Q: The target is the ribonuclease VapC from Chloroflexota.

Target sequence: MRATFDTHALIWYLLSDSRLSIVARSLLDEIFQSGDSVGIPSICLVEIVYLVEKQRVPDHTLDLLQRELRERDKFFVVVSLDEQIALRVADIDRATVPELPDRVIAATALHLGVPLITRDHKIHASGIETIW

Starting minibinder: MTRAERRRRFRRLLAEEGPGFNEFRRRHPAAGERLARELASEYLSLPDFPPEQLRFLFEREMARALRRARAAQ

Modelled complex:
């Protein structure tokens, strides 16, 4: 596993949206071509459901995600919020990263020991290795 | 989009955006034909997504299918 998504980076990748940075897209394309994996914190799935329900992202976003998750090559790997990751949230400073979903996402990347693909300046400021 | 329109778009994508597939097909005609039928079946079965998503999915499925086919040779 070479990297972990945050929620918006995942959405922008699925939708071919230009808000995904050139650096992030180039890394993701290289990971895909090499047959490696990118982690998806399971809370990102919940956030996408909420965003679709609030009409903040297109309805077909979930269909695109589920199609990728069914592929045999395991390019996308959902990473469960298990006990180890849940307790790792304590290592993500709440004053720097105040939102619970963001802390869980950062803790997932920290636990996996891989960079987080994120535009979020607060996560970057927390000392998590980020790519943008 | 009608099925006939979807089929015409598939043929354009394959001809214009699949140079690696075309080289593979020349080297391995029987495997290339099986691969073309697989790609057509997948593309024609897709929901009526916006064009940019259809192209994205086609490019990814092409890359995956070529990787599998090359490994089998």
């Amino acid at each position: 596993m070479r990297a972990t998504f945050d929620t918006h980076a995942l959405i922008w990748y699925l939708l071919s949206d230009s808000r995904l940075s050139i650096v992030a897209r180039s890394l993701l394309d290289e990971i895909f071509q090499s047959g490696d994996s990118v982690g998806i914190p399971s809370i990102c799935l919940v956030e996408i459901v909420y965003l679709v329900e609030k009409q903040r992202v297109p309805d077909h976003t979930l269909d695109l995600l589920q199609r990728e998750l069914r592929e045999r090559d395991k390019f996308f790997v959902v990473v469960s919020l298990d006990e180890q990751i849940a307790l790792r949230v304590a290592d993500i400073d709440r004053a720097t990263v105040p939102e619970l979903p963001d802390r869980v996402i950062a803790a997932t990347a920290l636990h996996l020991g891989v960079p987080l693909i994120t535009r979020d300046h607060k996560i970057h400021a927390s000392g998590i290795e980020t790519i943008w | 989009m009608t099925r006939a329109e979807r089929r015409r778009r598939f043929r354009r994508l394959l001809a214009e955006e699949g140079p690696g597939f075309n080289e593979f097909r020349r080297r391995h005609p029987a495997a290339g034909e099986r691969l073309a039928r697989e790609l057509a079946s997948e593309y024609l079965s897709l929901p009526d997504f916006p064009p940019e998503q259809l192209r994205f999915l086609f490019e990814r499925e092409m890359a995956r299918a070529l990787r599998r086919a090359r490994a089998a040779q």

All structures and binding effects here are computed rather than measured, and may be mistaken.

The first mutant is F49I+F56I+R64V. Binder F49 rests on target H60, D63 and L64, and F56 on target Y13. Binder R64 lies against target F32, E71 and D73 and forms salt bridges with E68 and D73. How do the mutations change binding?

A: They sharply erode predicted binding, leaving no reliable model of the complex. Valine cannot form arginine's salt bridges, but losing two aromatic rings may also matter.

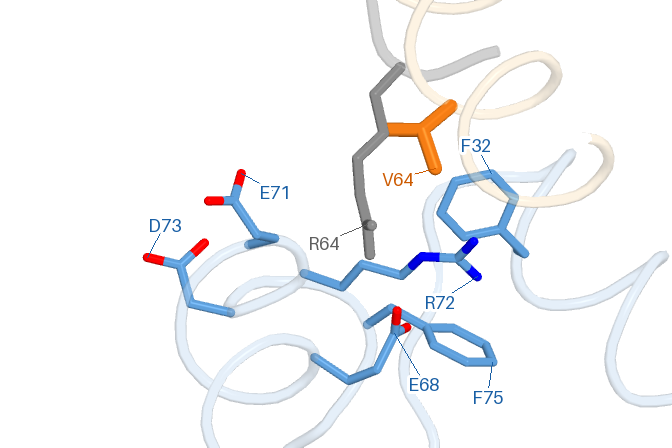
R64V is shown near target F32, E68, E71 and D73, with the old side chain gray, the new one orange and target residues blue. Throughout, dashed lines are the polar contacts of just the one model drawn; the text follows the consensus of the predictions, so the two can differ.

Q: E52N+F56Q+R64T changes two of the same positions, plus binder E52, which grazes target S16. Does it damage the interface?

A: Yes, predicted binding suffers greatly, and the binder's placement is uncertain. Threonine is probably too short and neutral to stand in for R64, though its effect is not isolated.

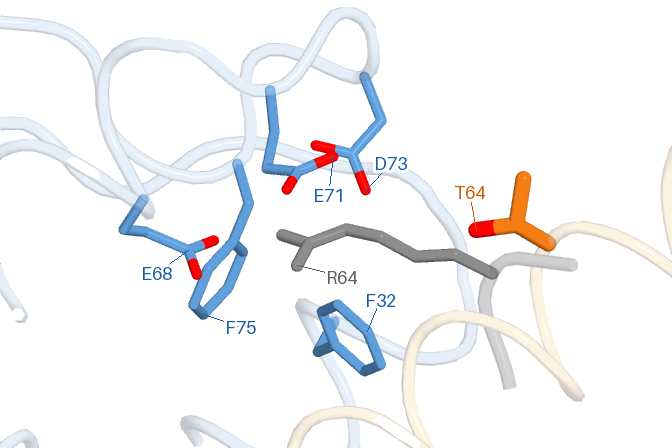
R64T is overlaid on the starting pose beside target F32, E68, E71 and D73.

Q: Binder R60 hydrogen-bonds to target Y13, touches Y13, F32 and F75, and pairs with E68. What does replacing it along with R64, in R60N+R64Y, do to affinity?

A: It greatly reduces predicted affinity, and no dependable pose emerges. Both salt-bridge partners of target E68 are gone, which likely leaves that acidic patch poorly matched.

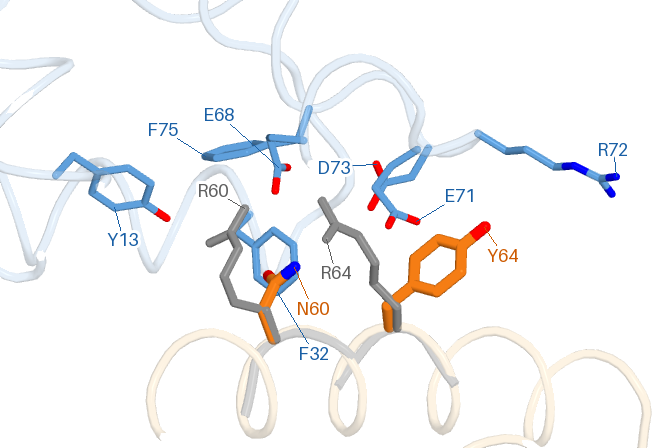
R60N+R64Y is overlaid on the starting pose near target Y13, F32, E68 and D73.

Q: Binder P47, in a loop, brushes target D63 and R67, while L57 in helix 4 sits on target L64. How does P47E+L57S+R64N alter recognition?

A: Predicted recognition worsens greatly, with no clear docking arrangement. Giving up both a hydrophobic contact and R64's salt bridges is a plausible cause.

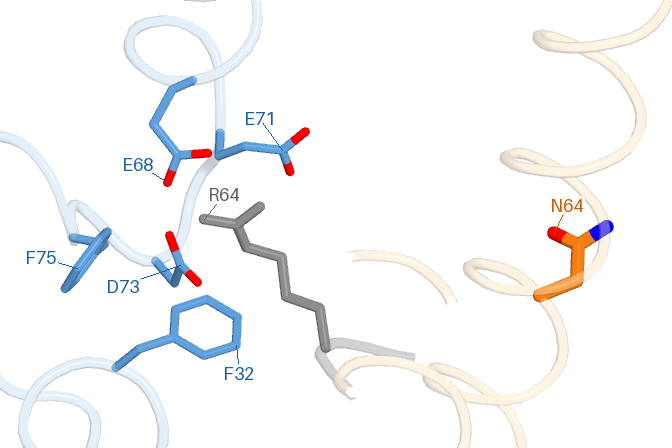
R64N is placed on the starting pose beside target E68, E71 and D73.

Q: Binder F56 touches target Y13, E61 sits near the like-charged target E71, and binder R67 pairs with target D73. How does F56L+E61R+R67Q change binding?

A: It erodes predicted binding, and the new contacts are uncertain. Any relief of repulsion at 61 may be outweighed by the other changes. The starting sequence remains the working design.

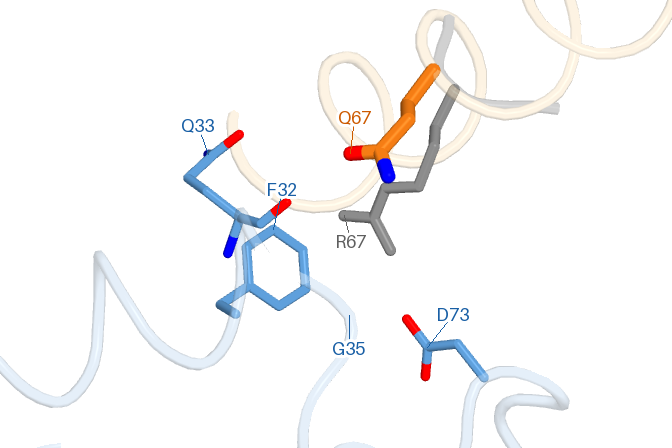
R67Q is placed on the starting pose near target F32, Q33 and D73.

Q: Binder F49 lies on target H60, D63 and L64. Binder Q53 touches target L15 and L64 and hydrogen-bonds to the L15 backbone. Does F49Y+Q53I damage the interface?

A: No, predicted binding benefits greatly, and this becomes the working design. Y49 rests on target H60 and L64, while I53 gives up the hydrogen bond but still touches both leucines. A hydrophobic side chain probably suits them better than an amide, although the two mutations' contributions cannot be separated.

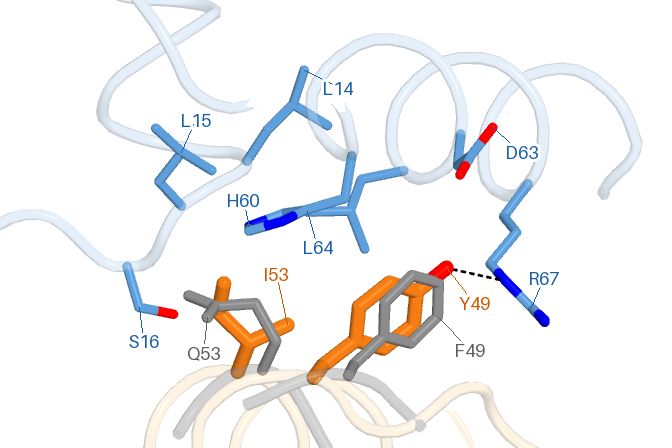
F49Y+Q53I is shown with target L15, H60, D63 and L64.

Q: Binder I53 sits against those leucines, and R60 now engages target Y13, F32 and E68. What does I53L+R60S do to affinity?

A: It reduces predicted affinity steeply, with no trustworthy pose. Leucine stays hydrophobic, so the loss of arginine's reach and charge is the likelier cause, though shape at 53 could matter too.

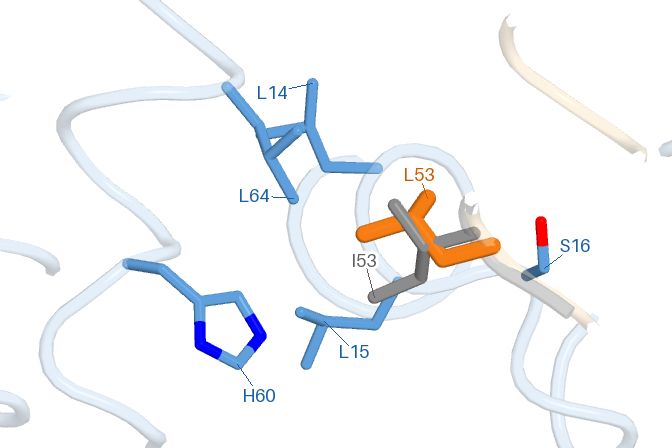
I53L is overlaid on the working design's pose near target L15 and L64.

Q: Binder R64 now forms salt bridges with target E68, E71 and D73, sharing E68 with R60. How does R60N+R64W alter recognition?

A: Modelled recognition becomes far worse, and the binder has no settled position. Tryptophan might cover target F32, but it offers no charge to the three carboxylates.

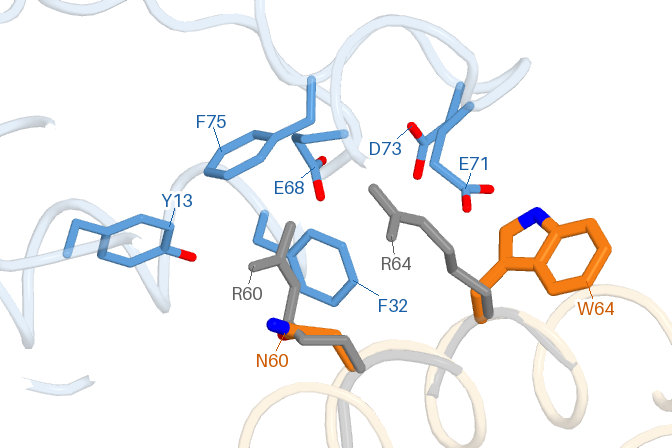
R60N+R64W is overlaid on the working design's pose near target Y13, F32, E68 and D73.

Q: Binder L57 touches target L64, and R60 meets target Y13, F32 and E68. Binder R67 bonds to target D73 and the F32 backbone. How does L57M+R60A+R67D change binding?

A: It is predicted to erode binding severely, and the contacts cannot be read reliably. Alanine removes a salt bridge, and aspartate at 67 may repel target D73.

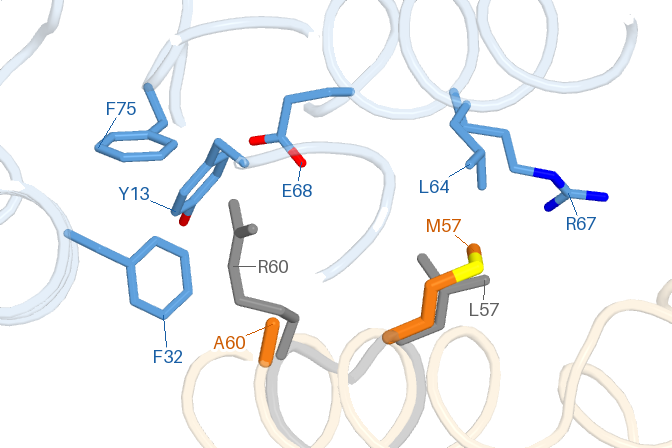
L57M and R60A are placed on the working design's pose near target Y13, F32, L64 and E68.

Q: Y49M+R60Y replaces the binder's ring on target H60 and L64 and its arginine beside target Y13 and E68. Does it damage the interface?

A: Yes, binding is expected to suffer badly, with no convincing complex. Tyrosine at 60 cannot form the salt bridge, and methionine may cover the loop's contact patch less well than a ring.

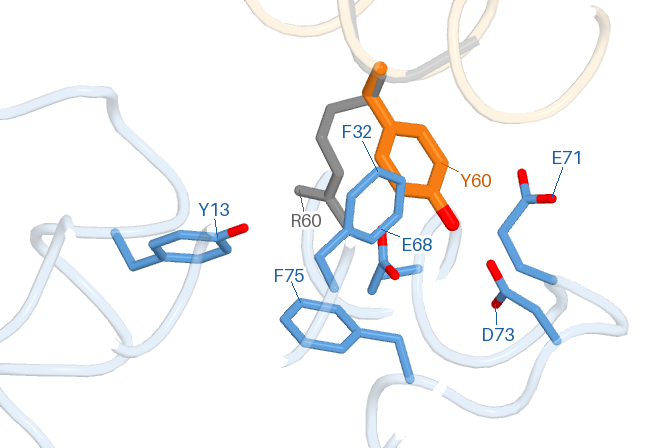
R60Y is placed on the working design's pose near target Y13, F32 and E68.

Q: Binder I53 contacts target L15 and L64, and F56 leans on target Y13. What does I53S+F56D do to affinity?

A: Predicted affinity falls a long way, and the pose is doubtful. Two hydrophobic side chains become small and polar at once, and serine probably leaves the target leucines poorly covered.

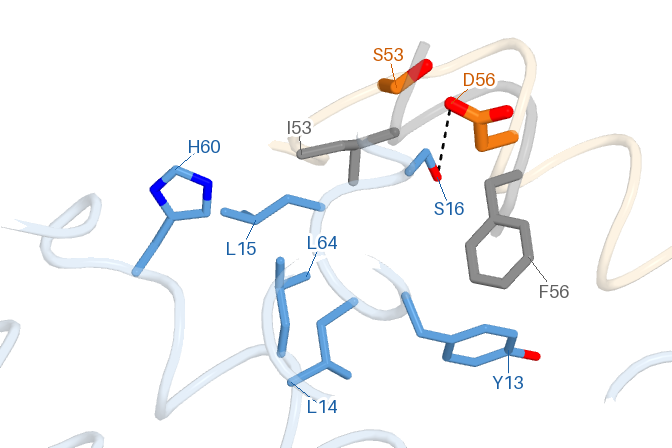
I53S+F56D is shown with target Y13, L15, S16 and L64.

Q: Binder R25 in helix 2 and A36 in helix 3 make no lasting target contact, while F56 leans on target Y13. How does R25K+A36G+F56D alter recognition?

A: Predicted recognition improves, and all three mutations enter the working design. D56 hydrogen-bonds to target S16 and forms a salt bridge with the target's own R25. Binder E52 also settles against S16, adding a backbone hydrogen bond. These polar contacts plausibly explain the gain, though the other two mutations may contribute. Since F56D also appears in the previous mutant, I53S looks like the main problem there.

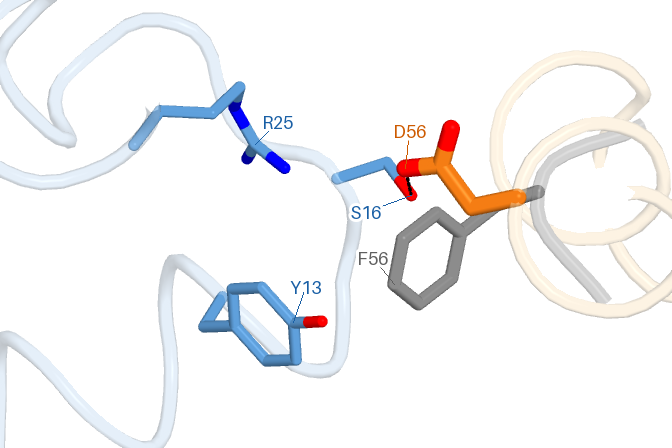
F56D is shown with target Y13, S16 and R25.

Q: Binder Y49 now hydrogen-bonds to target D63 and R67 besides touching H60 and L64. Binder R60 and R64 still meet target F32 and the acidic patch. How does Y49W+R60H+R64P change binding?

A: It strongly erodes computed binding, with no reliable placement. The tyrosine hydroxyl and both arginines are lost, and proline may also distort helix 4.

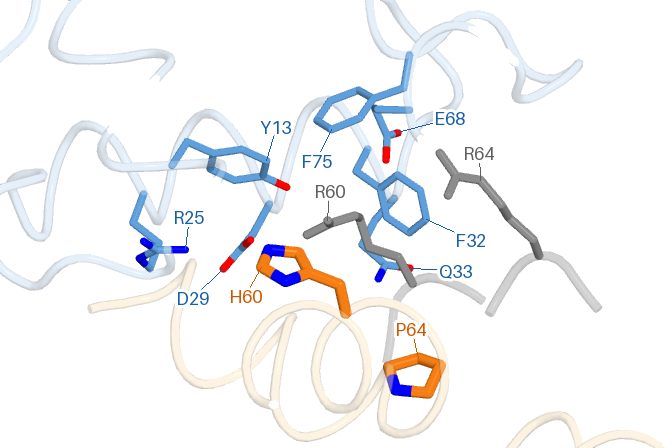
R60H and R64P are overlaid on the working design's pose near target Y13, F32 and E68.

Q: Y49R+D56G+R60Y replaces the binder's partners for target D63 and R67, for S16 and R25, and for Y13 and E68, respectively. Does it damage the interface?

A: Yes, predicted binding suffers heavily, and the docking is unclear. Three sets of polar contacts are probably disrupted together, and glycine may loosen the helix.

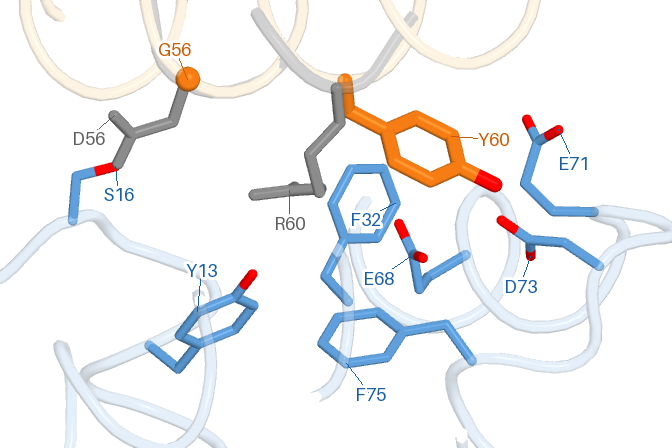
D56G and R60Y are overlaid on the working design's pose near target Y13, S16, F32 and E68.

Q: Binder Y49 and I53 together cover target L15, H60 and L64, and D56 bonds to target S16 and R25. What does Y49I+I53Q+D56P do to affinity?

A: It greatly reduces predicted affinity. I49 still touches target H60 and L64 but lacks tyrosine's hydrogen bonds. Q53 touches target L15 and hydrogen-bonds to H60, while P56 only skims S16. Binder E52 and L57 lose their packing on target S16 and L64. New contacts, from binder L46 and E61 to target R67 and from binder R60 to target F75, apparently cannot compensate for the lost bonds and thinner hydrophobic cover.

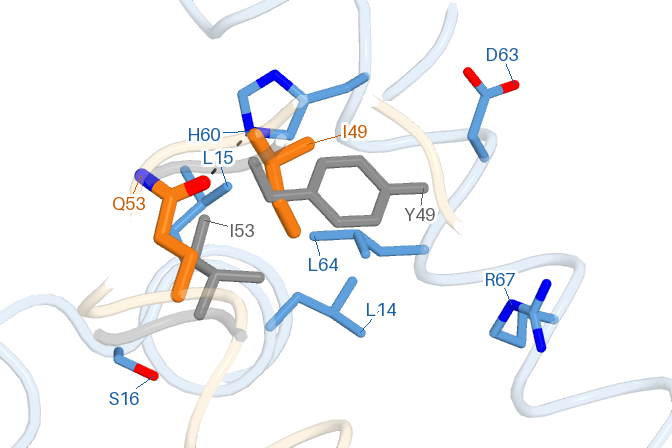
Y49I and I53Q are shown with target L15, H60, D63, L64 and R67.

Q: Binder I53 sits on target L15 and L64, and R64 spans target F32 and the three carboxylates. How does I53D+R64N alter recognition?

A: Recognition is predicted to worsen drastically, without a credible pose. The likely trouble is a charge added against leucines and another removed from beside acids.

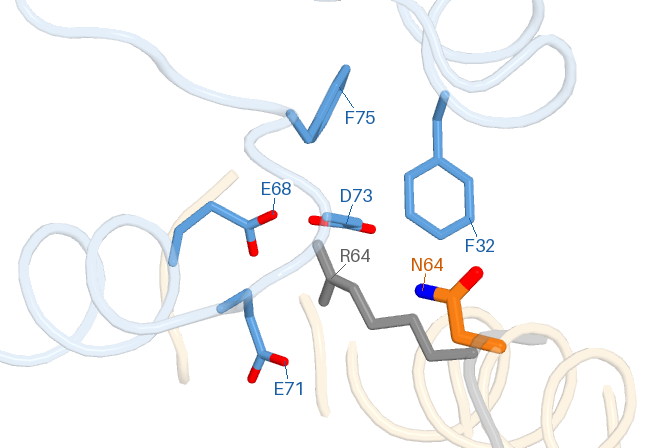
R64N is placed on the working design's pose near target F32, E68, E71 and D73.

Q: Binder L35 in helix 3 has no consistent target contact, and E61 lies close to target E71. How does L35V+E61Q change binding?

A: It boosts predicted binding, and both mutations join the working design. Q61 hydrogen-bonds to target E71, while V35 still makes no regular contact. Swapping an acid for a similarly sized amide probably turns repulsion into attraction, though an indirect effect of L35V is possible.

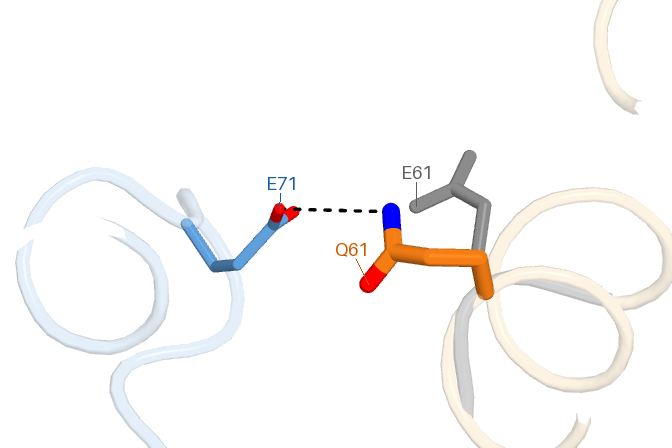
E61Q is shown with target E71.

Q: Binder Y49 engages target H60, D63, L64 and R67, and R64 pairs with target E68, E71 and D73. Does Y49Q+R64F damage the interface?

A: Yes, modelled binding suffers greatly, and the new contacts are unresolved. Losing the ring at 49 and the charge at 64 may each contribute. The working design stays as it is.

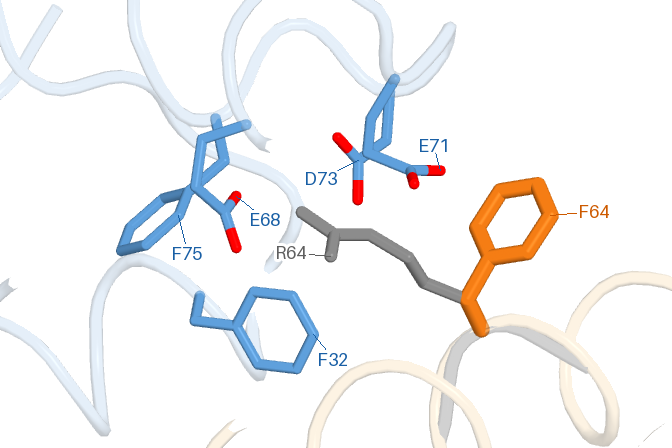
R64F is overlaid on the working design's pose near target F32, E68, E71 and D73.

Q: Which design comes out best overall?

A: The one carrying R25K+L35V+A36G+F49Y+Q53I+F56D+E61Q. It is predicted to bind far better than the start, and its interface is modelled with confidence.

Final sequence: MTRAERRRRFRRLLAEEGPGFNEFKRRHPAAGERVGRELASEYLSLPDYPPEILRDLFERQMARALRRARAAQ

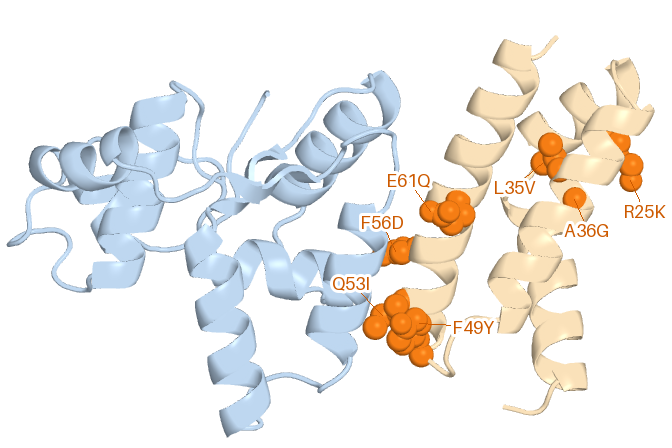
The whole final complex shows the target in pale blue and the binder in pale orange, with side chains that differ from the start as orange spheres.

Q: What does this target want from a binder?

A: The predictions favor an interface built on helix 4 and the loop before it. At one end, they favor hydrophobic cover for target L15, H60 and L64, supplied by binder Y49, I53 and L57, with the tyrosine also hydrogen-bonding to target D63 and R67. Nearby, aspartate at binder 56 suits target S16 and R25, at least when I53 is kept.

At the other end, they favor long, positive side chains. Binder R60, R64 and R67 meet the acidic patch of target E68, E71 and D73, and join binder A63 around target F32. A neutral hydrogen-bond donor at binder 61 appears to suit target E71 better than an acid does.

The predictions argue against small polar or acidic residues at binder 53, proline in the contact helix, and replacing R60 or R64. Every mutant lacking either arginine is predicted to bind far worse, even with an aromatic substitute. Because the mutations always come in combination, these preferences for single positions remain inferences.